# Nanobody design against UPF0102 protein KGY41_08180

The target, from Desulfovermiculus: MVARHLRYGRFGEEMARAFLVSQGYEVVGLNWRCRYGELDLVCRTQQTVVFVEVKTRNTATLETPAEALTPRKQSKLIKSASLFLSQHKLWHVQSRFDLVSVYIQTHHCQVDHVPDAFSASHPVGRGHSHWQPW

The starting nanobody, numbered sequentially along its chain: QVQLQESGGGLVQPGGSLRLSCAASGFTFSDYFMRWYRQAPGEEREFVAFIKDDGSDTNYADSVKGRFTISRDNGKNTLYLQMNSLKPEDTAVYFCVANRLFSRRSWGQGTQVTVSS

Modelled complex:
């Protein structure tokens, strides 16, 4: 008996994974836990390791990347990703963080993908895209 | 602002050696991962070598293992590539590349290396 909010979260993560695979990403980690927190998805695309934070919503209200990825959240993600890179010996591979927002309504689902969702070199939210599975 | 300036390129005979340097400024060099890439005419850019920010880990393309050595001097804000046993297929423009973890890569202007008999 999975609680309703847990089933939405799991469904949102499954939709995010399906979307990323459809875009040519290879999933190499799923719900990877460590002492600093959890990495929702870890993907590979060509020469890049992509750490994906998944946000699941049941409303059409869009959230900016800055609202979804606070500085405190970023710090935990950086620590978790650094441990992942160390344990898998992937320091030499380029890395980035992406945000995937999944909006679930009764009769449709929308996936918003924000590549490179936080970085010291540019504004958050570059490369925004929309995807609907139904 | 990340500034990278390569030097040490030139013309060399097969079997010879060159040492490339990359002078860095505008950032805390010791916090940055460093790489060498190269690009031959009509080809895509190719990874050559990687060195971690503290120098504790390195990685090389198979084509250069045992011949090339990447190193860094964090006291002088300088990245190096020692290239030995050079071959004509090593002819390319060599680029210094820098990034912090999760930051975009910054590229130098490149220095030409030409290996010909």
């Amino acid at each position: 008996m999975v609680a309703r909010h847990l089933r939405y979260g799991r469904f949102g993560e499954e939709m995010a994974r399906a979307f990323l695979v459809s875009q040519g990403y290879e999933v190499v980690g799923l719900n990877w836990r460590c002492r600093y927190g959890e990495l929702d998805l870890v993907c590979r695309t060509q020469q890049t390791v992509v750490f994906v934070e998944v946000k699941t919503r049941n409303t059409a209200t869009l959230e900016t990347p800055a609202e979804a990825l606070t500085p405190r959240k970023q710090s935990k993600l950086i620590k978790s990703a650094s441990l992942f890179l160390s344990q898998h010996k992937l320091w030499h591979v380029q890395s980035r963080f992406d945000l995937v927002s999944v909006y679930i309504q009764t009769h449709h689902c929308q996936v918003d993908h924000v590549p490179d969702a936080f970085s010291a070199s540019h504004p958050v939210g570059r490369g925004h895209s929309h995807w609907q599975p139904w | 602002q990340v500034q990278l300036q390569e030097s040490g390129g030139g013309l060399v005979q097969p079997g010879g050696s060159l040492r490339l340097s990359c002078a860095a400024s505008g950032f805390t060099f010791s916090d940055y991962f460093m790489r060498w890439y190269r690009q031959a005419p009509g080809e895509e850019r190719e990874f050559v070598a990687f060195i971690k920010d503290d120098g504790s880990d390195t990685n090389y393309a198979d084509s250069v293992k045992g011949r090339f050595t990447i190193s860094r001097d964090n006291g002088k804000n300088t990245l190096y590539l020692q290239m030995n046993s050079l071959k004509p297929e090593d002819t390319a423009v060599y680029f210094c590349v820098a990034n912090r973890l999760f930051s975009r890569r910054s590229w130098g202007q490149g220095t030409q290396v030409t290996v010909s008999s």

All structures and effects on binding here are computer predictions, not measurements.

## Round 1

Q: The binder's R100, in CDR3, makes no lasting contact with the target. Does R100Y favour binding or disfavour it?

A: It is predicted to favour it, and Y100 enters the parent sequence, the best design so far. The binder shifts position, and Y100 lies against the target's A120–P123 loop, hydrogen bonding to the backbone of A120, S121 and H122. The binder's D31 also gains a salt bridge to target R126. A flat ring with a hydroxyl probably suits this loop better than a flexible, charged chain.

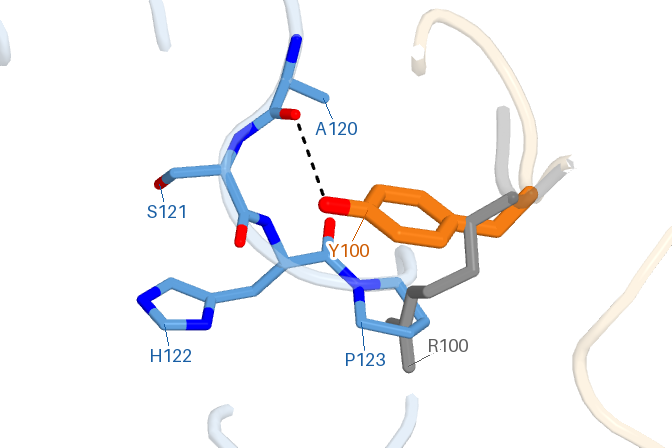
R100Y beside target A120–P123, with the old binder overlaid on the new pose, the old side chain gray, the new one orange and target residues blue. These views use one predicted model apiece and draw its polar contacts as dashes; the text goes by what most predictions agree on, which may be fewer bonds.

## Round 2

Q: In CDR3, F102 nestles among the target's F51, I78, A81, S82, L85, S95 and F97, and forms a backbone hydrogen bond with A120. Does the F102W variant represent an improvement in binding?

A: No, a large predicted regression, so F102 stays. The variant cannot be placed reliably on the target. This mostly hydrophobic pocket, between a helix and strands, may be too tight for tryptophan's double ring.

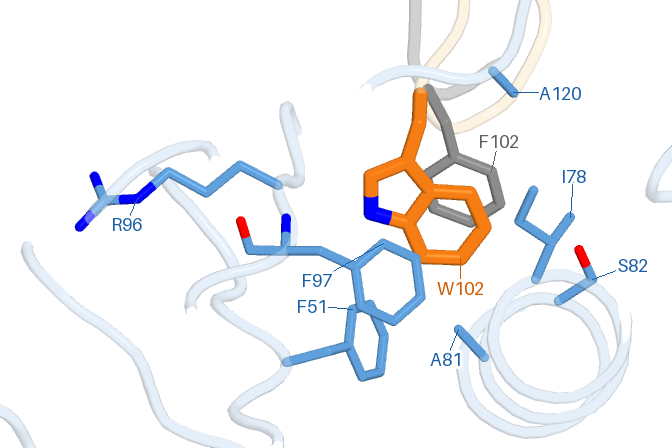
F102W with target F51, I78, A81, S82 and F97.

## Round 3

Q: D31, in CDR1, touches target P123 and pairs with R126. Suppose someone swapped in D31R. Would that be an upgrade for binding?

A: No, a predicted downgrade, and it is discarded. R31 hydrogen bonds to target S129 and Q132 instead, while the binder's Y100 loses its bonds to A120 and S121. A long, positive side chain near R126 may unsettle the neighbouring contacts.

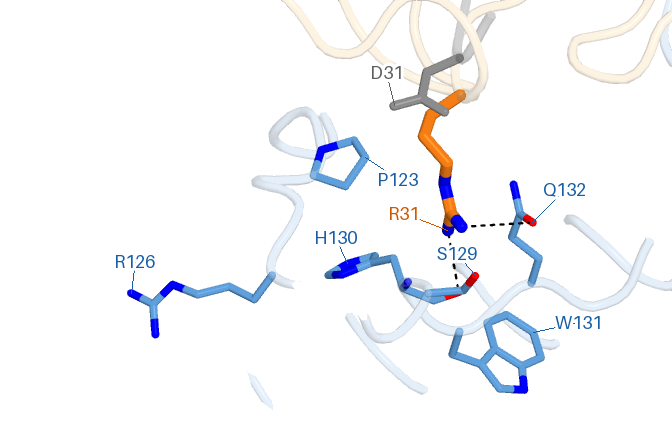
D31R with target P123, R126, S129 and Q132.

## Round 4

Q: L101, in CDR3, rests on the target's S82 and W91. Judge the L101P variant: does binding drop?

A: No, it climbs in the prediction, and P101 joins the parent sequence. Proline contacts target W91 and W134. The binder's R35 and F102 gain contacts with W91, while its K52 loses W91 and its R104 loses a bond to S119. Proline stacks well against aromatic rings and may also stiffen CDR3 in a useful shape.

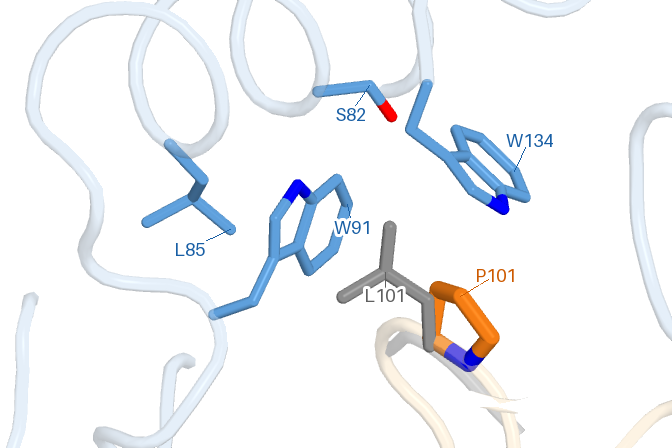
L101P with target S82, L85, W91 and W134.

## Round 5

Q: R105, in CDR3, leans on target Q94. Would you expect R105Q to destabilise the complex?

A: No, the complex is predicted to be stabilised, and Q105 is kept. It both touches and hydrogen bonds to Q94. The binder's N99 and S103 now bond to Q94 too, and S103 to A120, although the D31 salt bridge disappears. A shorter amide that can donate and accept hydrogen bonds plausibly lets this polar network form.

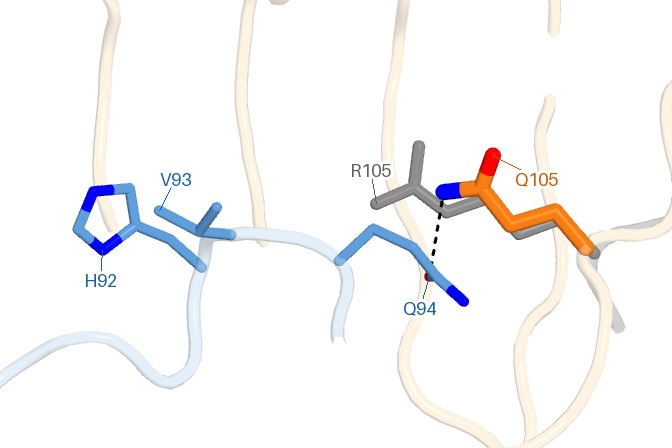
R105Q with target H92, V93 and Q94.

## Round 6

Q: D53, in CDR2, only grazes target W134. If D53H went into the binder, would the complex be more or less stable?

A: More stable, by prediction, so H53 is carried forward. Histidine settles against W134, and a ring is probably a better partner for tryptophan than a small carboxylate. The gain comes despite the binder's Y32 leaving target H122 and F102 losing its backbone bond to A120.

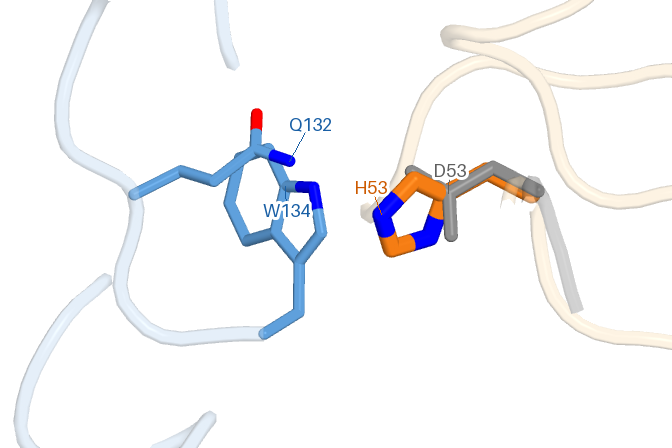
D53H with target Q132 and W134.

## Round 7

Q: H53 now lies against target W134. Does H53Q favour binding or disfavour it?

A: It disfavours it in the model, and H53 remains. Glutamine hardly reaches W134, much like the earlier aspartate. This suggests that histidine helps through its ring, and that removing the negative charge is not enough.

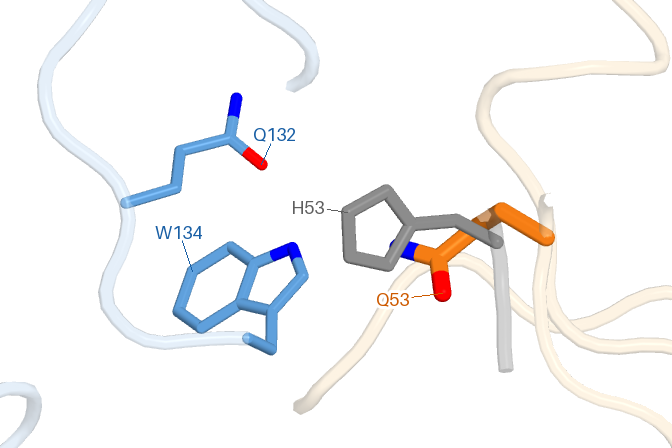
H53Q with target Q132 and W134.

## Round 8

Q: S103, in CDR3, hydrogen bonds to the backbone of target A120 and, through its own backbone, to Q94. Is the S103V variant an improvement in binding?

A: No, a severe computed regression, and it is dropped. Valine presses against target A120, H122 and P123 but makes neither bond. Farther away, the binder's R35, F47 and H53 lose contacts with W91, H92 and W134 respectively. The branched side chain seems to push the binder out of position, at a cost its new contacts cannot offset.

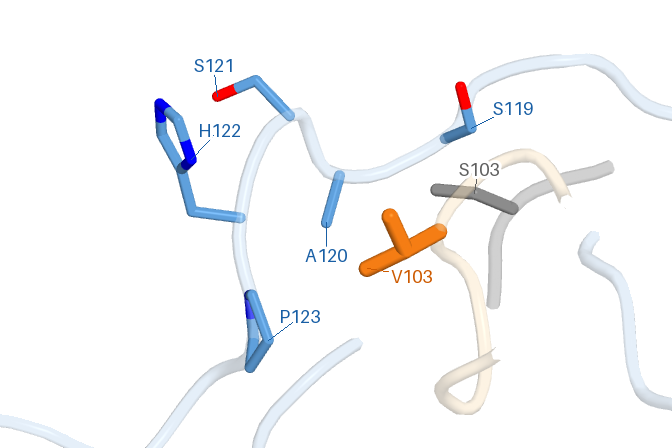
S103V with the target's S119–P123 loop.

## Round 9

Q: F102 still fills the pocket lined by target F51, I78, A81, L85, S95 and F97, and also touches W91, A120 and W134. Would swapping in F102G be an upgrade for binding?

A: No, a steep predicted downgrade, so the parent sequence is unchanged. G102 makes only backbone hydrogen bonds, to S95 and A120. Although the binder's Y100 and P101 gain contacts, these probably cannot replace a buried phenyl ring.

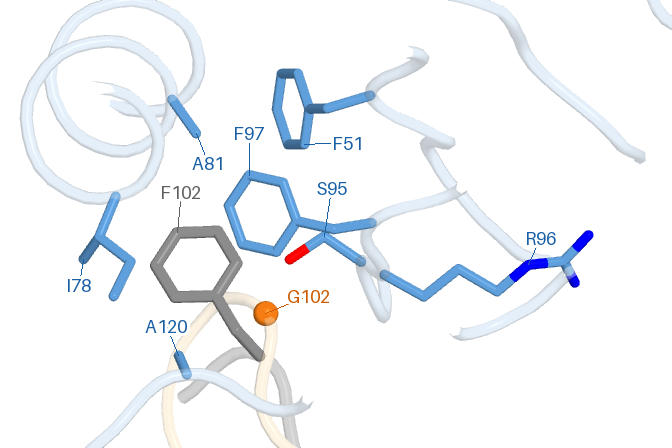
F102G with target F51, I78, A81, S95, F97 and A120.

## Round 10

Q: R35, in CDR1, hydrogen bonds to the backbone of target W91 and H92. Judge the R35E variant: does binding drop?

A: Yes, it drops sharply in the prediction, and R35 is retained. Glutamate scarcely meets H92, and the binder's framework residue F47 loses contact with it. Arginine presumably donates its bonds to backbone carbonyl oxygens, which a negative carboxylate cannot do.

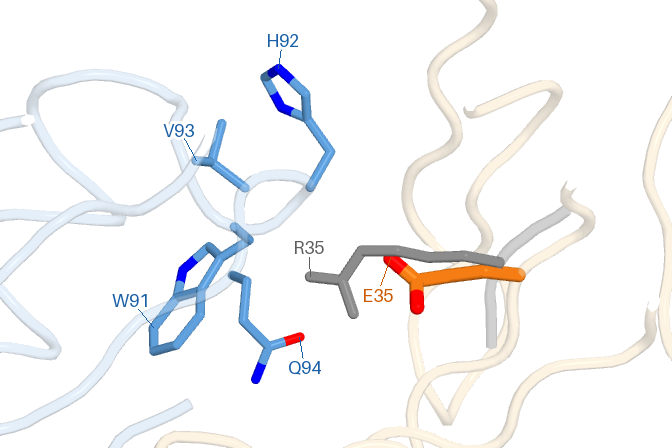
R35E with the target's W91–Q94 loop.

## Round 11

Q: In the current parent sequence, D31 touches and hydrogen bonds to target H122. Would you expect D31S to destabilise the complex?

A: No, its predicted stability stays about the same, and D31 is left in place. Serine only brushes H122, and the binder's F47 slips off H92. Aspartate's bond appears dispensable, so the earlier cost of arginine more likely reflects its own size or charge.

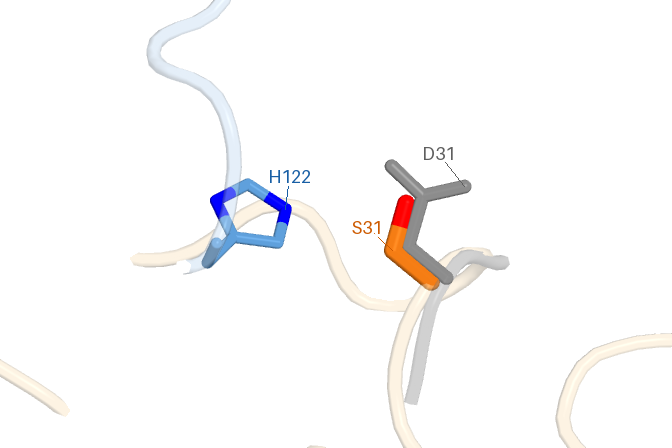
D31S with target H122.

## Round 12

Q: F33, in CDR1, sits against target W91 and W134. With F33N in the binder, would the complex be more or less stable?

A: Less stable, according to the model, so F33 stays. Asparagine leaves W134 and makes only marginal contact with W91. A small polar group probably covers too little of these broad aromatic surfaces.

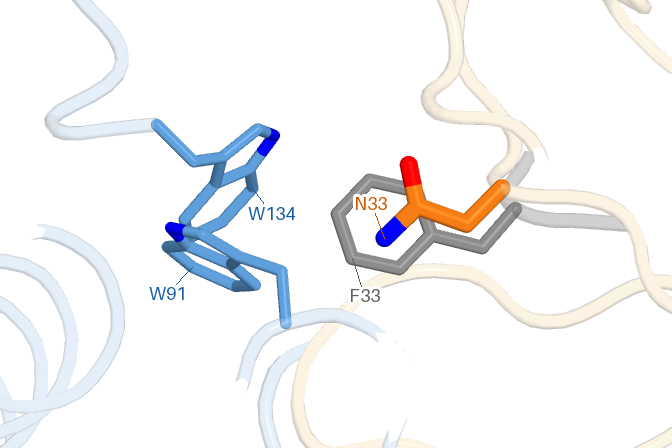
F33N with target W91 and W134.

## Round 13

Q: F102 occupies the pocket around target F51, I78 and F97. Does F102R favour binding or disfavour it?

A: It strongly disfavours predicted binding and is not kept. No dependable bound arrangement emerges, perhaps because burying a charge among hydrophobic residues is costly. Together with tryptophan and glycine, this suggests that the pocket selects for both size and nonpolar character.

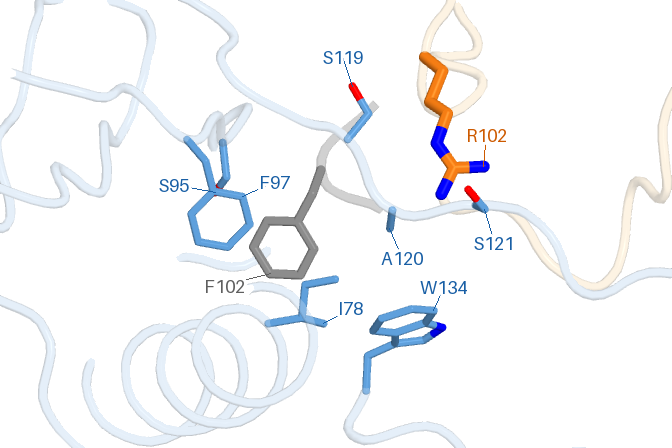
F102R overlaid on the parent sequence's pose, with target I78, S95, F97, A120 and W134.

## Round 14

Q: S103 bonds to target Q94 and A120. Does the S103G variant represent an improvement in binding?

A: No, predicted binding is neither better nor worse, and S103 remains. Glycine keeps the backbone bond to Q94 and loses the one to A120, while the binder's F102 regains its own backbone bond to A120. The hydroxyl seems optional, which points to bulk as valine's problem.

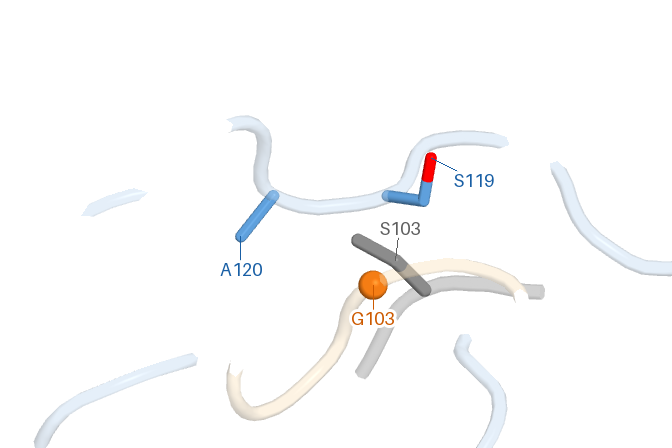
S103G with target S119 and A120.

## Round 15

Q: T28, in CDR1, just skims target H122. Suppose it were swapped through T28G. Would that be an upgrade for binding?

A: No, more of a wash in the prediction, so T28 stays. Glycine is equally marginal at H122, while the binder's Y32 gains contact there and its F47 loses H92. This edge position probably contributes little with either residue.

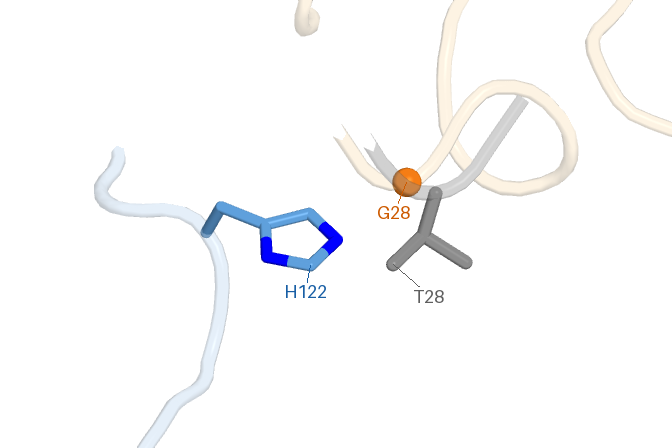
T28G with target H122.

## Round 16

Q: R35 bonds to the backbone of target W91 and H92. Judge the R35K variant: does binding drop?

A: No, computed binding holds steady, and the parent sequence keeps R35. Lysine preserves the bond to H92 but not the one to W91. Given the result with glutamate, a long, positive hydrogen bond donor appears to be what matters here.

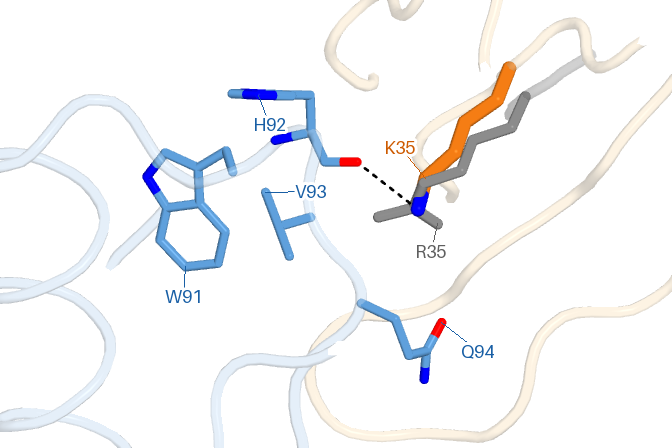
R35K with the target's W91–Q94 loop.

## Round 17

Q: F50, in CDR2, lies against target W91 and H92. Would you expect F50Q to destabilise the complex?

A: Yes, it is predicted to be greatly destabilised, and F50 is retained. Glutamine touches H92 alone, and the binder's R35 and S103 lose their bonds to H92 and Q94 respectively. The phenyl ring likely holds this target loop where the polar partners can reach it.

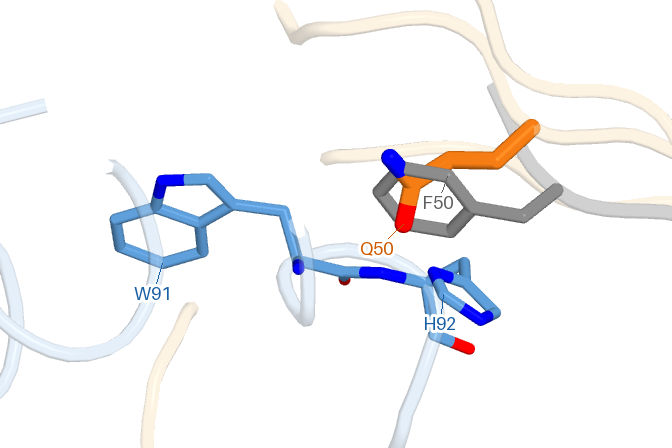
F50Q with target W91 and H92.

## What this target wants from a binder

The best design carries R100Y/L101P/R105Q/D53H. It has a confidently modelled interface and is predicted to bind far better than the starting nanobody.

Its sequence is: QVQLQESGGGLVQPGGSLRLSCAASGFTFSDYFMRWYRQAPGEEREFVAFIKHDGSDTNYADSVKGRFTISRDNGKNTLYLQMNSLKPEDTAVYFCVANYPFSRQSWGQGTQVTVSS

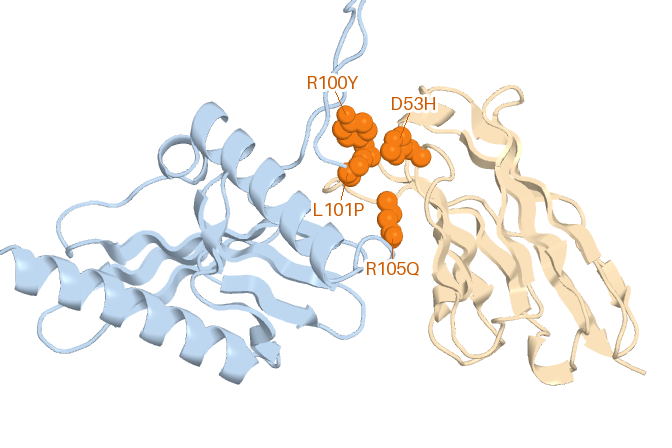
The final complex, with the target pale blue, the binder pale orange and the side chains that differ from the start as orange spheres.

The predictions favour phenylalanine at binder position 102, filling the pocket formed by target F51, I78, A81, L85 and F97. They also favour rings around the target's W91, H92 and W134, supplied by the binder's F33, F50, H53 and P101, and a tyrosine at binder position 100 along the target's A120–P123 loop.

For the polar contacts, they favour arginine or lysine at binder position 35, facing the backbone of target H92, and glutamine at 105, facing target Q94. Binder position 103 does best with a small residue, serine or glycine. Position 28 tolerates glycine, and position 31 serine.

The changes to avoid, on these predictions, are enlarging, removing or charging the binder's side chain at 102, adding branched bulk at 103, and placing a negative charge at 35 or arginine at 31. Trading the rings at 33, 50 or 53 for polar amides is also expected to weaken binding.